Designing a minibinder against a Verrucomicrobiota response regulator

The target is a response regulator from Verrucomicrobiota, or possibly a single domain of it. The binding site spans parts of several helices, strands and loops, and mixes nonpolar side chains with charged and polar ones.

Target sequence: MNKRKILVIDDEEGFTRLVKLNLEKTGRFEVKAENDALRCLQTARDFQPDLILLDIVMPGKDGGEVLAELQQDLALKDVPVIFLTATVTLKGVEAQGGFIRDMPFLAKPVDPKTLVRRIEEELEHSGR

Starting binder, 63 residues long: PPLTYHERRQRFYRNMREAFAVRRALLRAGELGEAEVEAIFDGMIDDILADYDRLVEEAEAAQ

A model of the two together, with the target as the first chain:
């Protein structure tokens, strides 16, 4: 089975490097990091990801602007997106020990096992 | 009837885009401090997540 292609879009180079390392060591993913929000659309077109991890606040262009560009592109509009955020805690929607299924949103820092699980669940739901 | 997975996801993405647009407008207006704008944005995100959780619960209750 071919490796699933994950694009991580986040201006923090250390974070994207760590995500790439953690996901690729599973042997199940090929990961591309993009640290420049202004290049996201072109990088996504070139890479053709199966799923996108998208930081919500970045210099130059926010996660909402990136999402809008992806959704306007015929080849990319159906690629599932999971938002990553340092600014929103899970306390507003997660009871202690609870987690909302199908939630396309994760808080940073993200546990590698949790990240892999959520990626695989999202890919399964999207039929990828 | 409860929303499908795809309908819930599209609603979530639309609501996220709208929250970002509000955040951008508040920043552009310059009338509030950045911390105040981020607090408003965080509240909008919390509301979006609660709405999504409710939609998932409704879909699961109908199964």
């Amino acid at each position: 089975m071919n490796k699933r292609k994950i694009l991580v879009i986040d201006d923090e180079e250390g974070f994207t490097r760590l995500v790439k390392l953690n996901l690729e060591k599973t042997g199940r993913f090929e990961v591309k990091a993009e640290n420049d929000a202004l290049r996201c659309l072109q990088t996504a077109r070139d890479f053709q990801p199966d799923l996108i991890l998208l930081d919500i606040v970045m210099p130059g262009k926010d996660g909402g602007e990136v999402l809008a560009e992806l959704q306007q592109d015929l080849a990319l509009k159906d690629v599932p997106v999971i938002f990553l955020t340092a600014t929103v805690t899970l306390k507003g929607v997660e009871a202690q020990g609870g987690f909302i299924r199908d939630m396309p949103f994760l808080a940073k820092p993200v546990d590698p096992k949790t990240l892999v699980r959520r990626i695989e669940e999202e890919l399964e739901h999207s039929g990828r | 009837p409860p929303l499908t997975y795809h309908e819930r996801r599209q609603r979530f993405y639309r609501n996220m885009r709208e929250a970002f647009a509000v955040r951008r407008a508040l920043l552009r207006a310059g009338e509030l401090g950045e911390a105040e704008v981020e607090a408003i944005f965080d509240g909008m995100i919390d509301d979006i997540l609660a709405d999504y959780d409710r939609l998932v619960e409704e879909a699961e209750a109908a199964q």

All structures and binding effects described here are computed, and would need experiments to confirm them. The binder meets the target with two helices. Each mutant is made from the baseline, the best design so far, and is compared with it. Every change is in the binder.

Does p.Gln10Val strengthen the binding of the binder to the target? No, predicted binding gets weaker. Binder Gln10, in the first helix, only grazes target Gln71, and valine makes no lasting contact. So small a loss hardly explains the result, although valine's low preference for helices may contribute. The starting design remains the baseline.

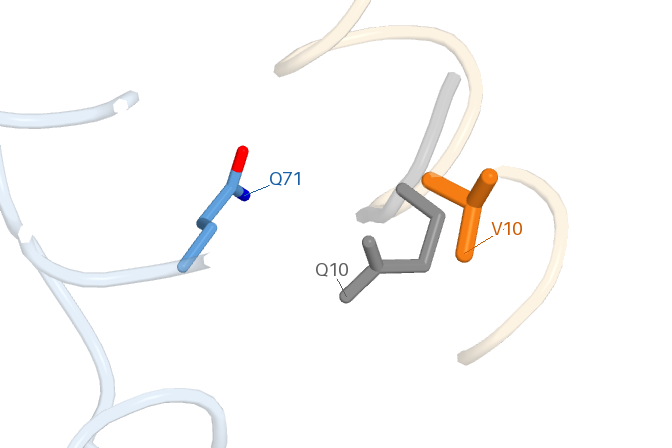
The p.Gln10Val change beside target Gln71, with the old side chain in gray, the new one in orange and the target residue in blue. The close-ups each come from a single predicted structure, whose polar contacts are dashed; only those that persist from model to model count as bonds in the text.

How does p.Arg17Ile change affinity for the target? It probably raises it, according to the prediction. In the first helix, binder Arg17 lies against target Leu67 and Ala68 and hydrogen-bonds to Gln71. Isoleucine gives up that bond but keeps the nonpolar contacts, which may suit a compact, uncharged side chain. Elsewhere, binder Asp53 gains a salt bridge to target Arg101, while binder Tyr13 and Arg23 lose contact with target Phe83 and Val57, respectively. This mutant becomes the baseline.

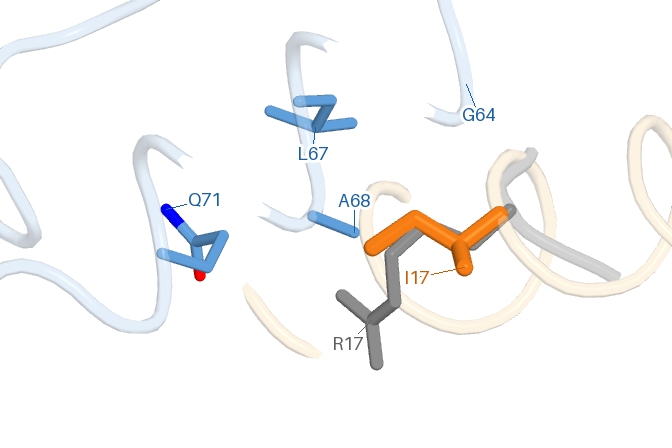
The p.Arg17Ile change with target Gly64, Leu67, Ala68 and Gln71.

Could p.Phe41Leu cost the binder some of its grip on the target? No, the modelled grip stays about as before. Binder Phe41, in the second helix, rests on target Ile56, which the smaller leucine does not reliably reach. A new salt bridge from binder Arg23 to target Asp62 may offset the loss. The baseline keeps Phe41.

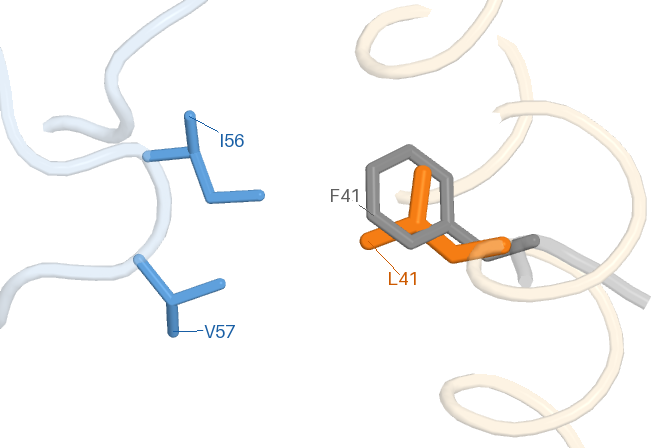
The p.Phe41Leu change with target Ile56 and Val57.

True or false: relative to the baseline, p.Tyr13Arg would favor binding to the target? False; it is predicted to disfavor binding. Binder Tyr13, in the first helix, fits against target Leu67, Gln71 and Val81 and hydrogen-bonds to the Val81 backbone. Arginine still meets Leu67, but bonds instead to target Gln71 and the backbone of Lys77 and Val79. Binder Asp53 also loses its salt bridge. The new polar bonds apparently cannot replace a ring seated on nonpolar side chains, and Tyr13 stays.

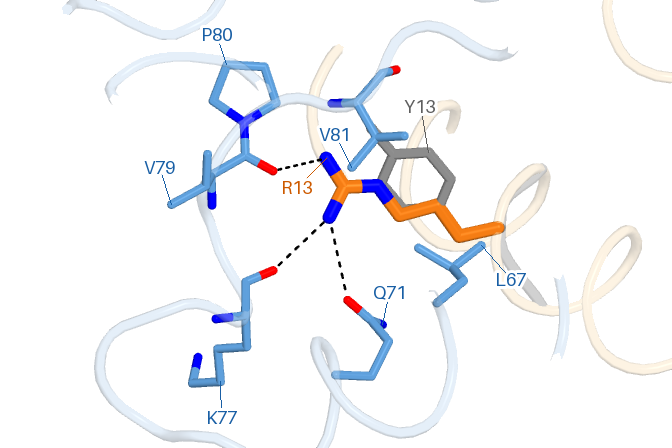
The p.Tyr13Arg change with target Leu67, Gln71, Lys77, Val79, Pro80 and Val81.

Do p.Arg23Leu and p.Tyr52Phe together strengthen binding? No, computed binding gets weaker. In the first helix, binder Arg23 brushes target Asp62, whereas leucine finds no stable partner. At binder position 52, in the second helix, phenylalanine keeps tyrosine's contacts with target Asp102, Met103 and Pro104 but lacks the hydroxyl that bonds to the Asp102 backbone. The salt bridge of binder Asp53 goes too. Either change could be responsible, and neither is kept.

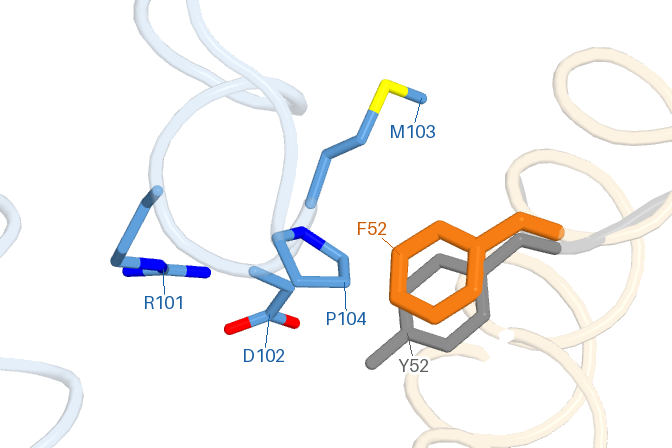
The p.Tyr52Phe change with target Arg101, Asp102, Met103 and Pro104.

How does p.Tyr5His change affinity for the target? It is expected to leave it about unchanged. Binder Tyr5, early in the first helix, touches target Asp102 and His125 and hydrogen-bonds to Glu122. The smaller histidine retains only the His125 contact, which suggests that the other interactions add little. The baseline stands.

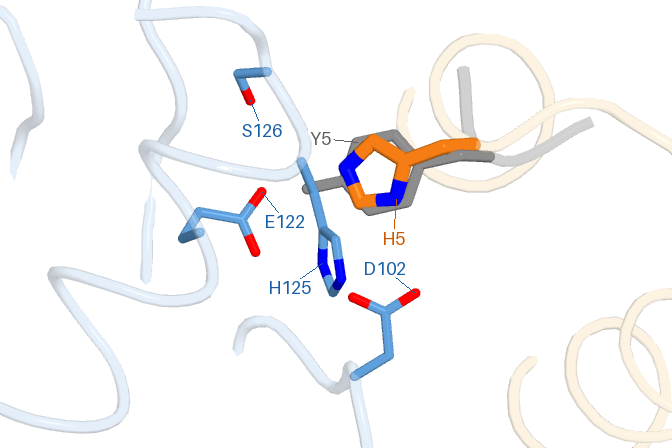
The p.Tyr5His change with target Asp102, Glu122, His125 and Ser126.

Could p.Val56Asn with p.Glu60Phe loosen the binder's grip? No, the predicted grip is much the same. Late in the second helix, binder Val56 leans on target Arg101, and binder Glu60 just reaches it. Their replacements only skim target Asp102. Binder Tyr5 loses its contact with Asp102, and binder Arg8 and Asp53 lose their salt bridges to target Asp102 and Arg101. Such charge pairs may be worth little when water competes for them. Neither change is carried forward.

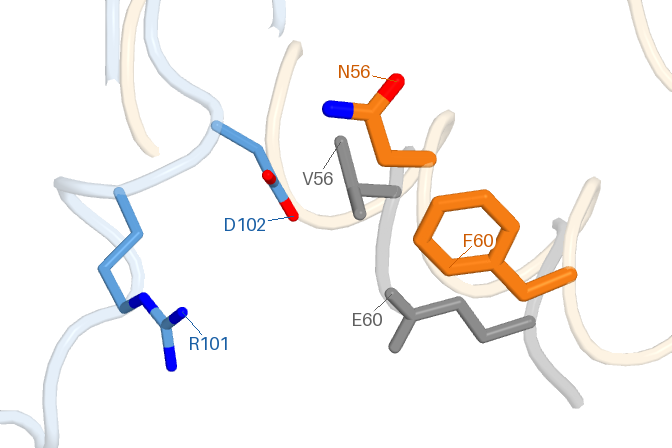
The p.Val56Asn and p.Glu60Phe changes with target Arg101 and Asp102.

True or false: p.Arg24Asn would favor binding over the baseline? False; modelled binding is poorer. From the first helix, binder Arg24 lies along target Asp62 and Glu65 and forms a salt bridge with Asp62. The short, neutral asparagine offers only a hydrogen bond to Asp62. This acidic patch seems to prefer a long, positively charged partner, and Arg24 is retained.

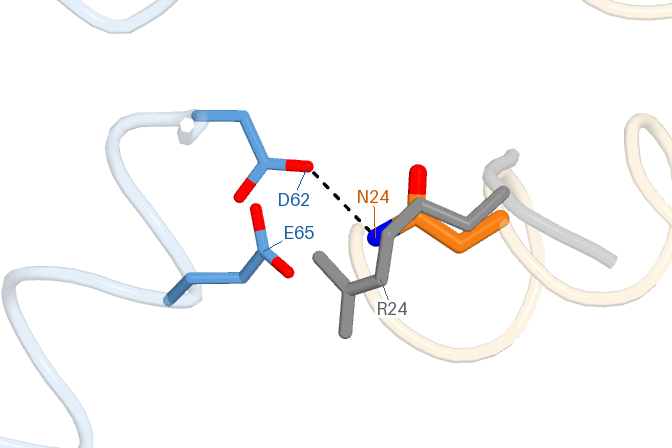
The p.Arg24Asn change with target Asp62 and Glu65.

Does p.Phe20Met strengthen binding to the target? No, predicted binding stays about the same. Binder Phe20, in the first helix, covers target Ile56, Asp62, Gly63 and Gly64, and the flexible methionine reaches all but Gly63. Binder Arg24 gains a salt bridge to target Glu65, while binder Tyr13 loses touch with target Gln71. A ring appears unnecessary at position 20, but the baseline is unchanged.

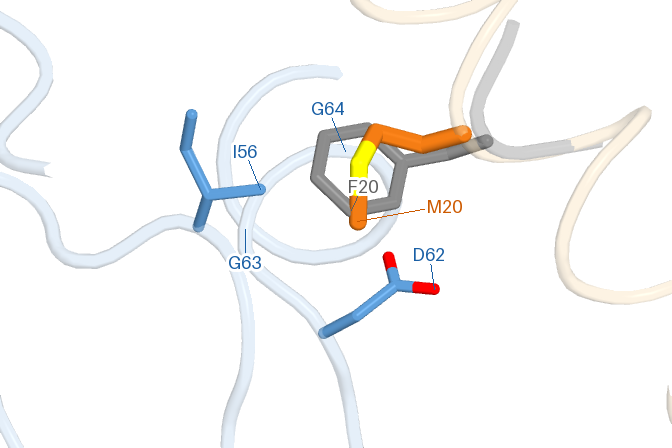
The p.Phe20Met change with target Ile56, Asp62, Gly63 and Gly64.

How do p.Phe12Leu and p.Leu49Ile together change affinity? They probably leave it unchanged, as computed. At binder position 12, in the first helix, leucine keeps target Pro104 and Phe105 but loses Phe83. At position 49, in the second, isoleucine keeps target Met103 and Phe105 and adds Leu90. Binder Tyr13 picks up Phe83, binder Tyr5 reaches target Ser126 and binder Arg9 bonds to the target Val81 backbone, while binder Asp53 loses its salt bridge. The nonpolar center seems able to rearrange around similar side chains. Neither change is adopted.

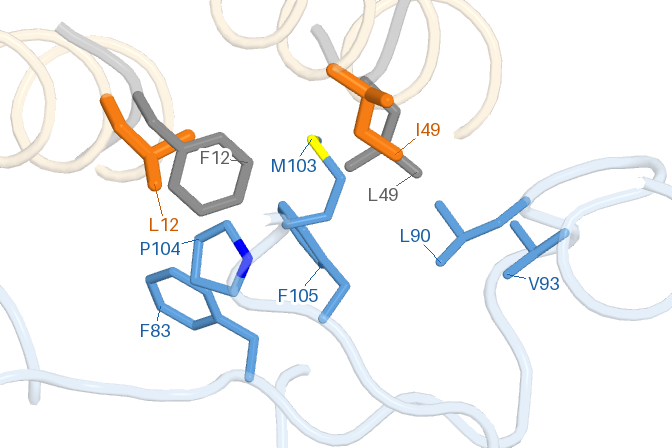
The p.Phe12Leu and p.Leu49Ile changes with target Phe83, Leu90, Val93, Met103, Pro104 and Phe105.

Could p.Glu60Asp cost the binder some of its grip? No, the grip is expected to stay as before. Although shorter than glutamate, binder Asp60 turns a faint contact with target Arg101 into a salt bridge. Binder Asp53 loses its own bridge to that arginine, so one acid may simply replace another. Binder Tyr13 also parts from target Gln71. The baseline keeps Glu60.

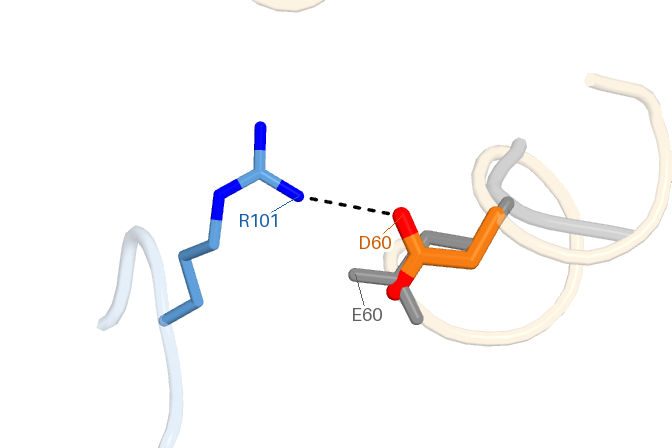
The p.Glu60Asp change with target Arg101.

True or false: relative to the baseline, p.Tyr5Trp with p.Asp42Trp would favor binding? True, by prediction. Binder Trp5 spreads over target Glu122, His125 and Ser126, giving up tyrosine's hydrogen bond and its contact with Asp102. In the second helix, binder Asp42 hardly reaches target Thr89, whereas Trp42 lies against target Ile56, Thr87 and Thr89. The broad rings may cover enough surface to outweigh what binder Tyr13 loses at target Gln71 and binder Asp53 at target Arg101. This mutant cannot separate the two changes, and both enter the baseline.

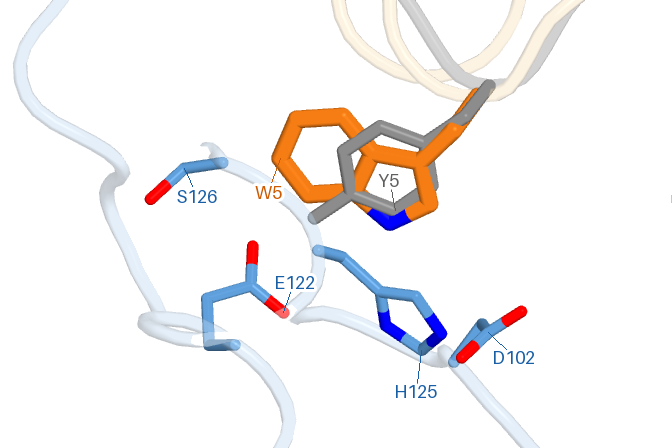
The p.Tyr5Trp change with target Asp102, Glu122, His125 and Ser126.

Does p.Trp5Tyr with p.Ile40Arg strengthen binding? No, computed binding stays about the same. The restored binder Tyr5 trades target Ser126 for Asp102 and again hydrogen-bonds to Glu122. Binder position 40, in the second helix, has no persistent target contact with either side chain. This hints that Trp42 supplies more of the preceding gain than Trp5 does, provided Arg40 has no indirect effect. The baseline keeps Trp5 and Ile40.

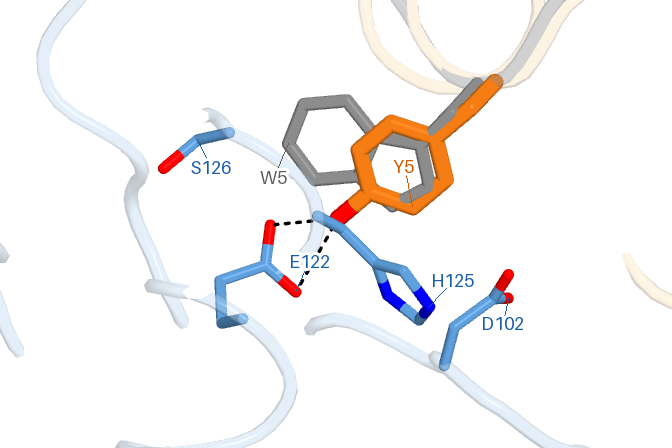
The p.Trp5Tyr change with target Asp102, Glu122, His125 and Ser126.

How do p.Phe20Ala and p.Tyr52Thr together change affinity? They are predicted to raise it. Binder Ala20 loses the ring's contacts with target Ile56 and Gly63 and only grazes Asp62 and Gly64. Binder Thr52 keeps target Met103 alone, without the hydrogen bond to the Asp102 backbone. Meanwhile, binder Arg9, Met16 and Arg23 gain contacts with target Asp102, Ile56 and Val57, respectively. Removing bulk may let neighboring residues settle closer, though neither change can be credited alone. Both join the baseline.

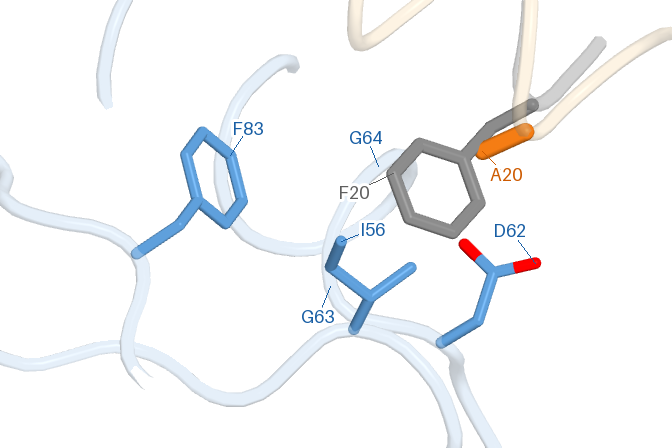
The p.Phe20Ala change with target Ile56, Asp62, Gly63, Gly64 and Phe83.

Could p.Arg23Phe cost the binder some of its grip? Yes, the modelled grip loosens. Binder Arg23 now rests against target Val57, while phenylalanine makes no sustained contact. The earlier mutant with leucine here also fares worse, so arginine's reach, or its charge near the target's acidic patch, may matter more than added nonpolar character. Arg23 stays.

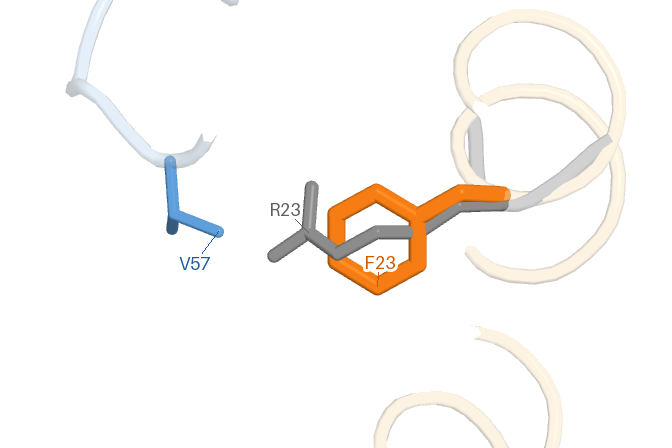
The p.Arg23Phe change with target Val57.

True or false: p.Ile17Arg with p.Trp42Glu would favor binding over the baseline? False; predicted binding is essentially unaffected. Binder Arg17 keeps target Leu67 and Ala68 and regains the bond to Gln71. Binder Trp42 now covers target Thr85, Thr87 and Thr89, of which glutamate keeps only Thr87. Binder Arg9 gains target Met103, and binder Asp46 no longer rests on target Lys91. The contacts do not explain why replacing residues from two improved mutants costs nothing evident; their value may depend on their surroundings. Neither change is kept.

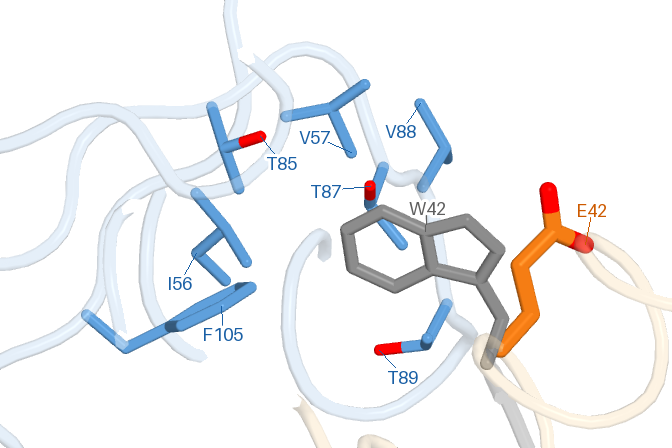
The p.Trp42Glu change with target Ile56, Val57, Thr85, Thr87, Val88, Thr89 and Phe105.

Do p.Gln10Tyr and p.Ala50Gly together strengthen binding? No, binding is expected to get weaker. Both before and after, binder position 10 only brushes target Gln71, and binder position 50, in the second helix, only brushes target Lys91. Contacts therefore offer no explanation. Glycine may destabilize its helix, but both mutants that replace Gln10 fare worse, so either change could contribute. The baseline stands.

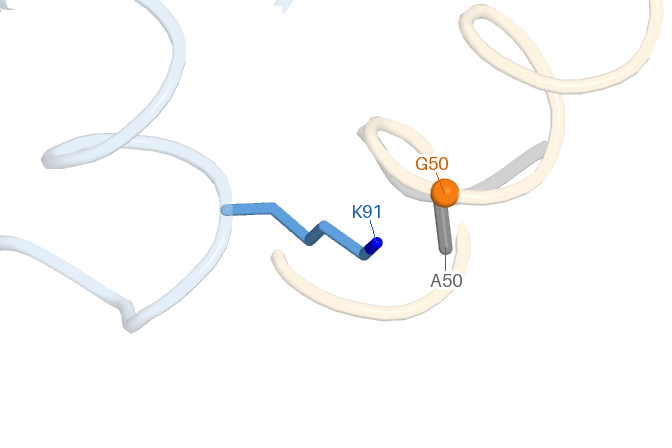
The p.Ala50Gly change with target Lys91.

The best design overall carries p.Tyr5Trp, p.Arg17Ile, p.Phe20Ala, p.Asp42Trp and p.Tyr52Thr. It is predicted to bind far better than the starting design, and its interface is modelled with confidence.

Final binder sequence: PPLTWHERRQRFYRNMIEAAAVRRALLRAGELGEAEVEAIFWGMIDDILADTDRLVEEAEAAQ

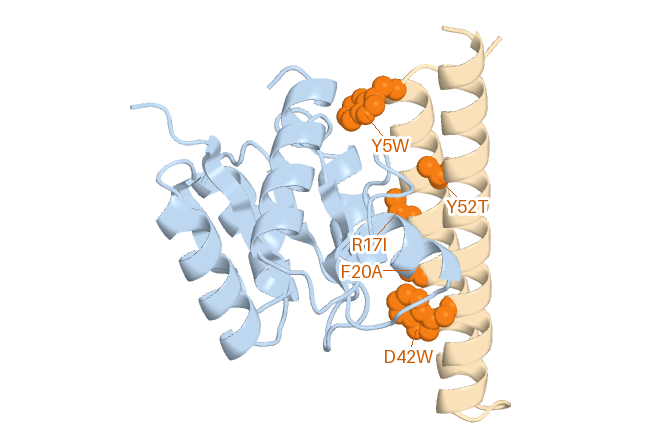
The whole final complex, with the target in pale blue, the binder in pale orange and the side chains that differ from the start as orange spheres.

The predictions favor a nonpolar center, with binder Phe12, Met16, Ile45 and Leu49 gathered around target Phe105 and its neighbors; similar side chains are tolerated together at positions 12 and 49. Beside this center, they favor binder Tyr13 against target Leu67 and Val81, and long, positive side chains at binder positions 23 and 24, facing target Val57, Asp62 and Glu65. Binder Arg9 pairs with target Asp102 and Glu122, and binder Asp46 and Asp53 engage target Lys91, although no mutant tests these positions directly.

Small side chains at binder positions 20 and 52 are favored as a pair. Isoleucine at 17 helps when introduced, as do tryptophans at 5 and 42 together, but none appears indispensable. The predictions argue against arginine at binder position 13, nonpolar replacements at 23 and a short, neutral side chain at 24, and more tentatively against replacing binder Gln10 or placing glycine at position 50 in the second helix.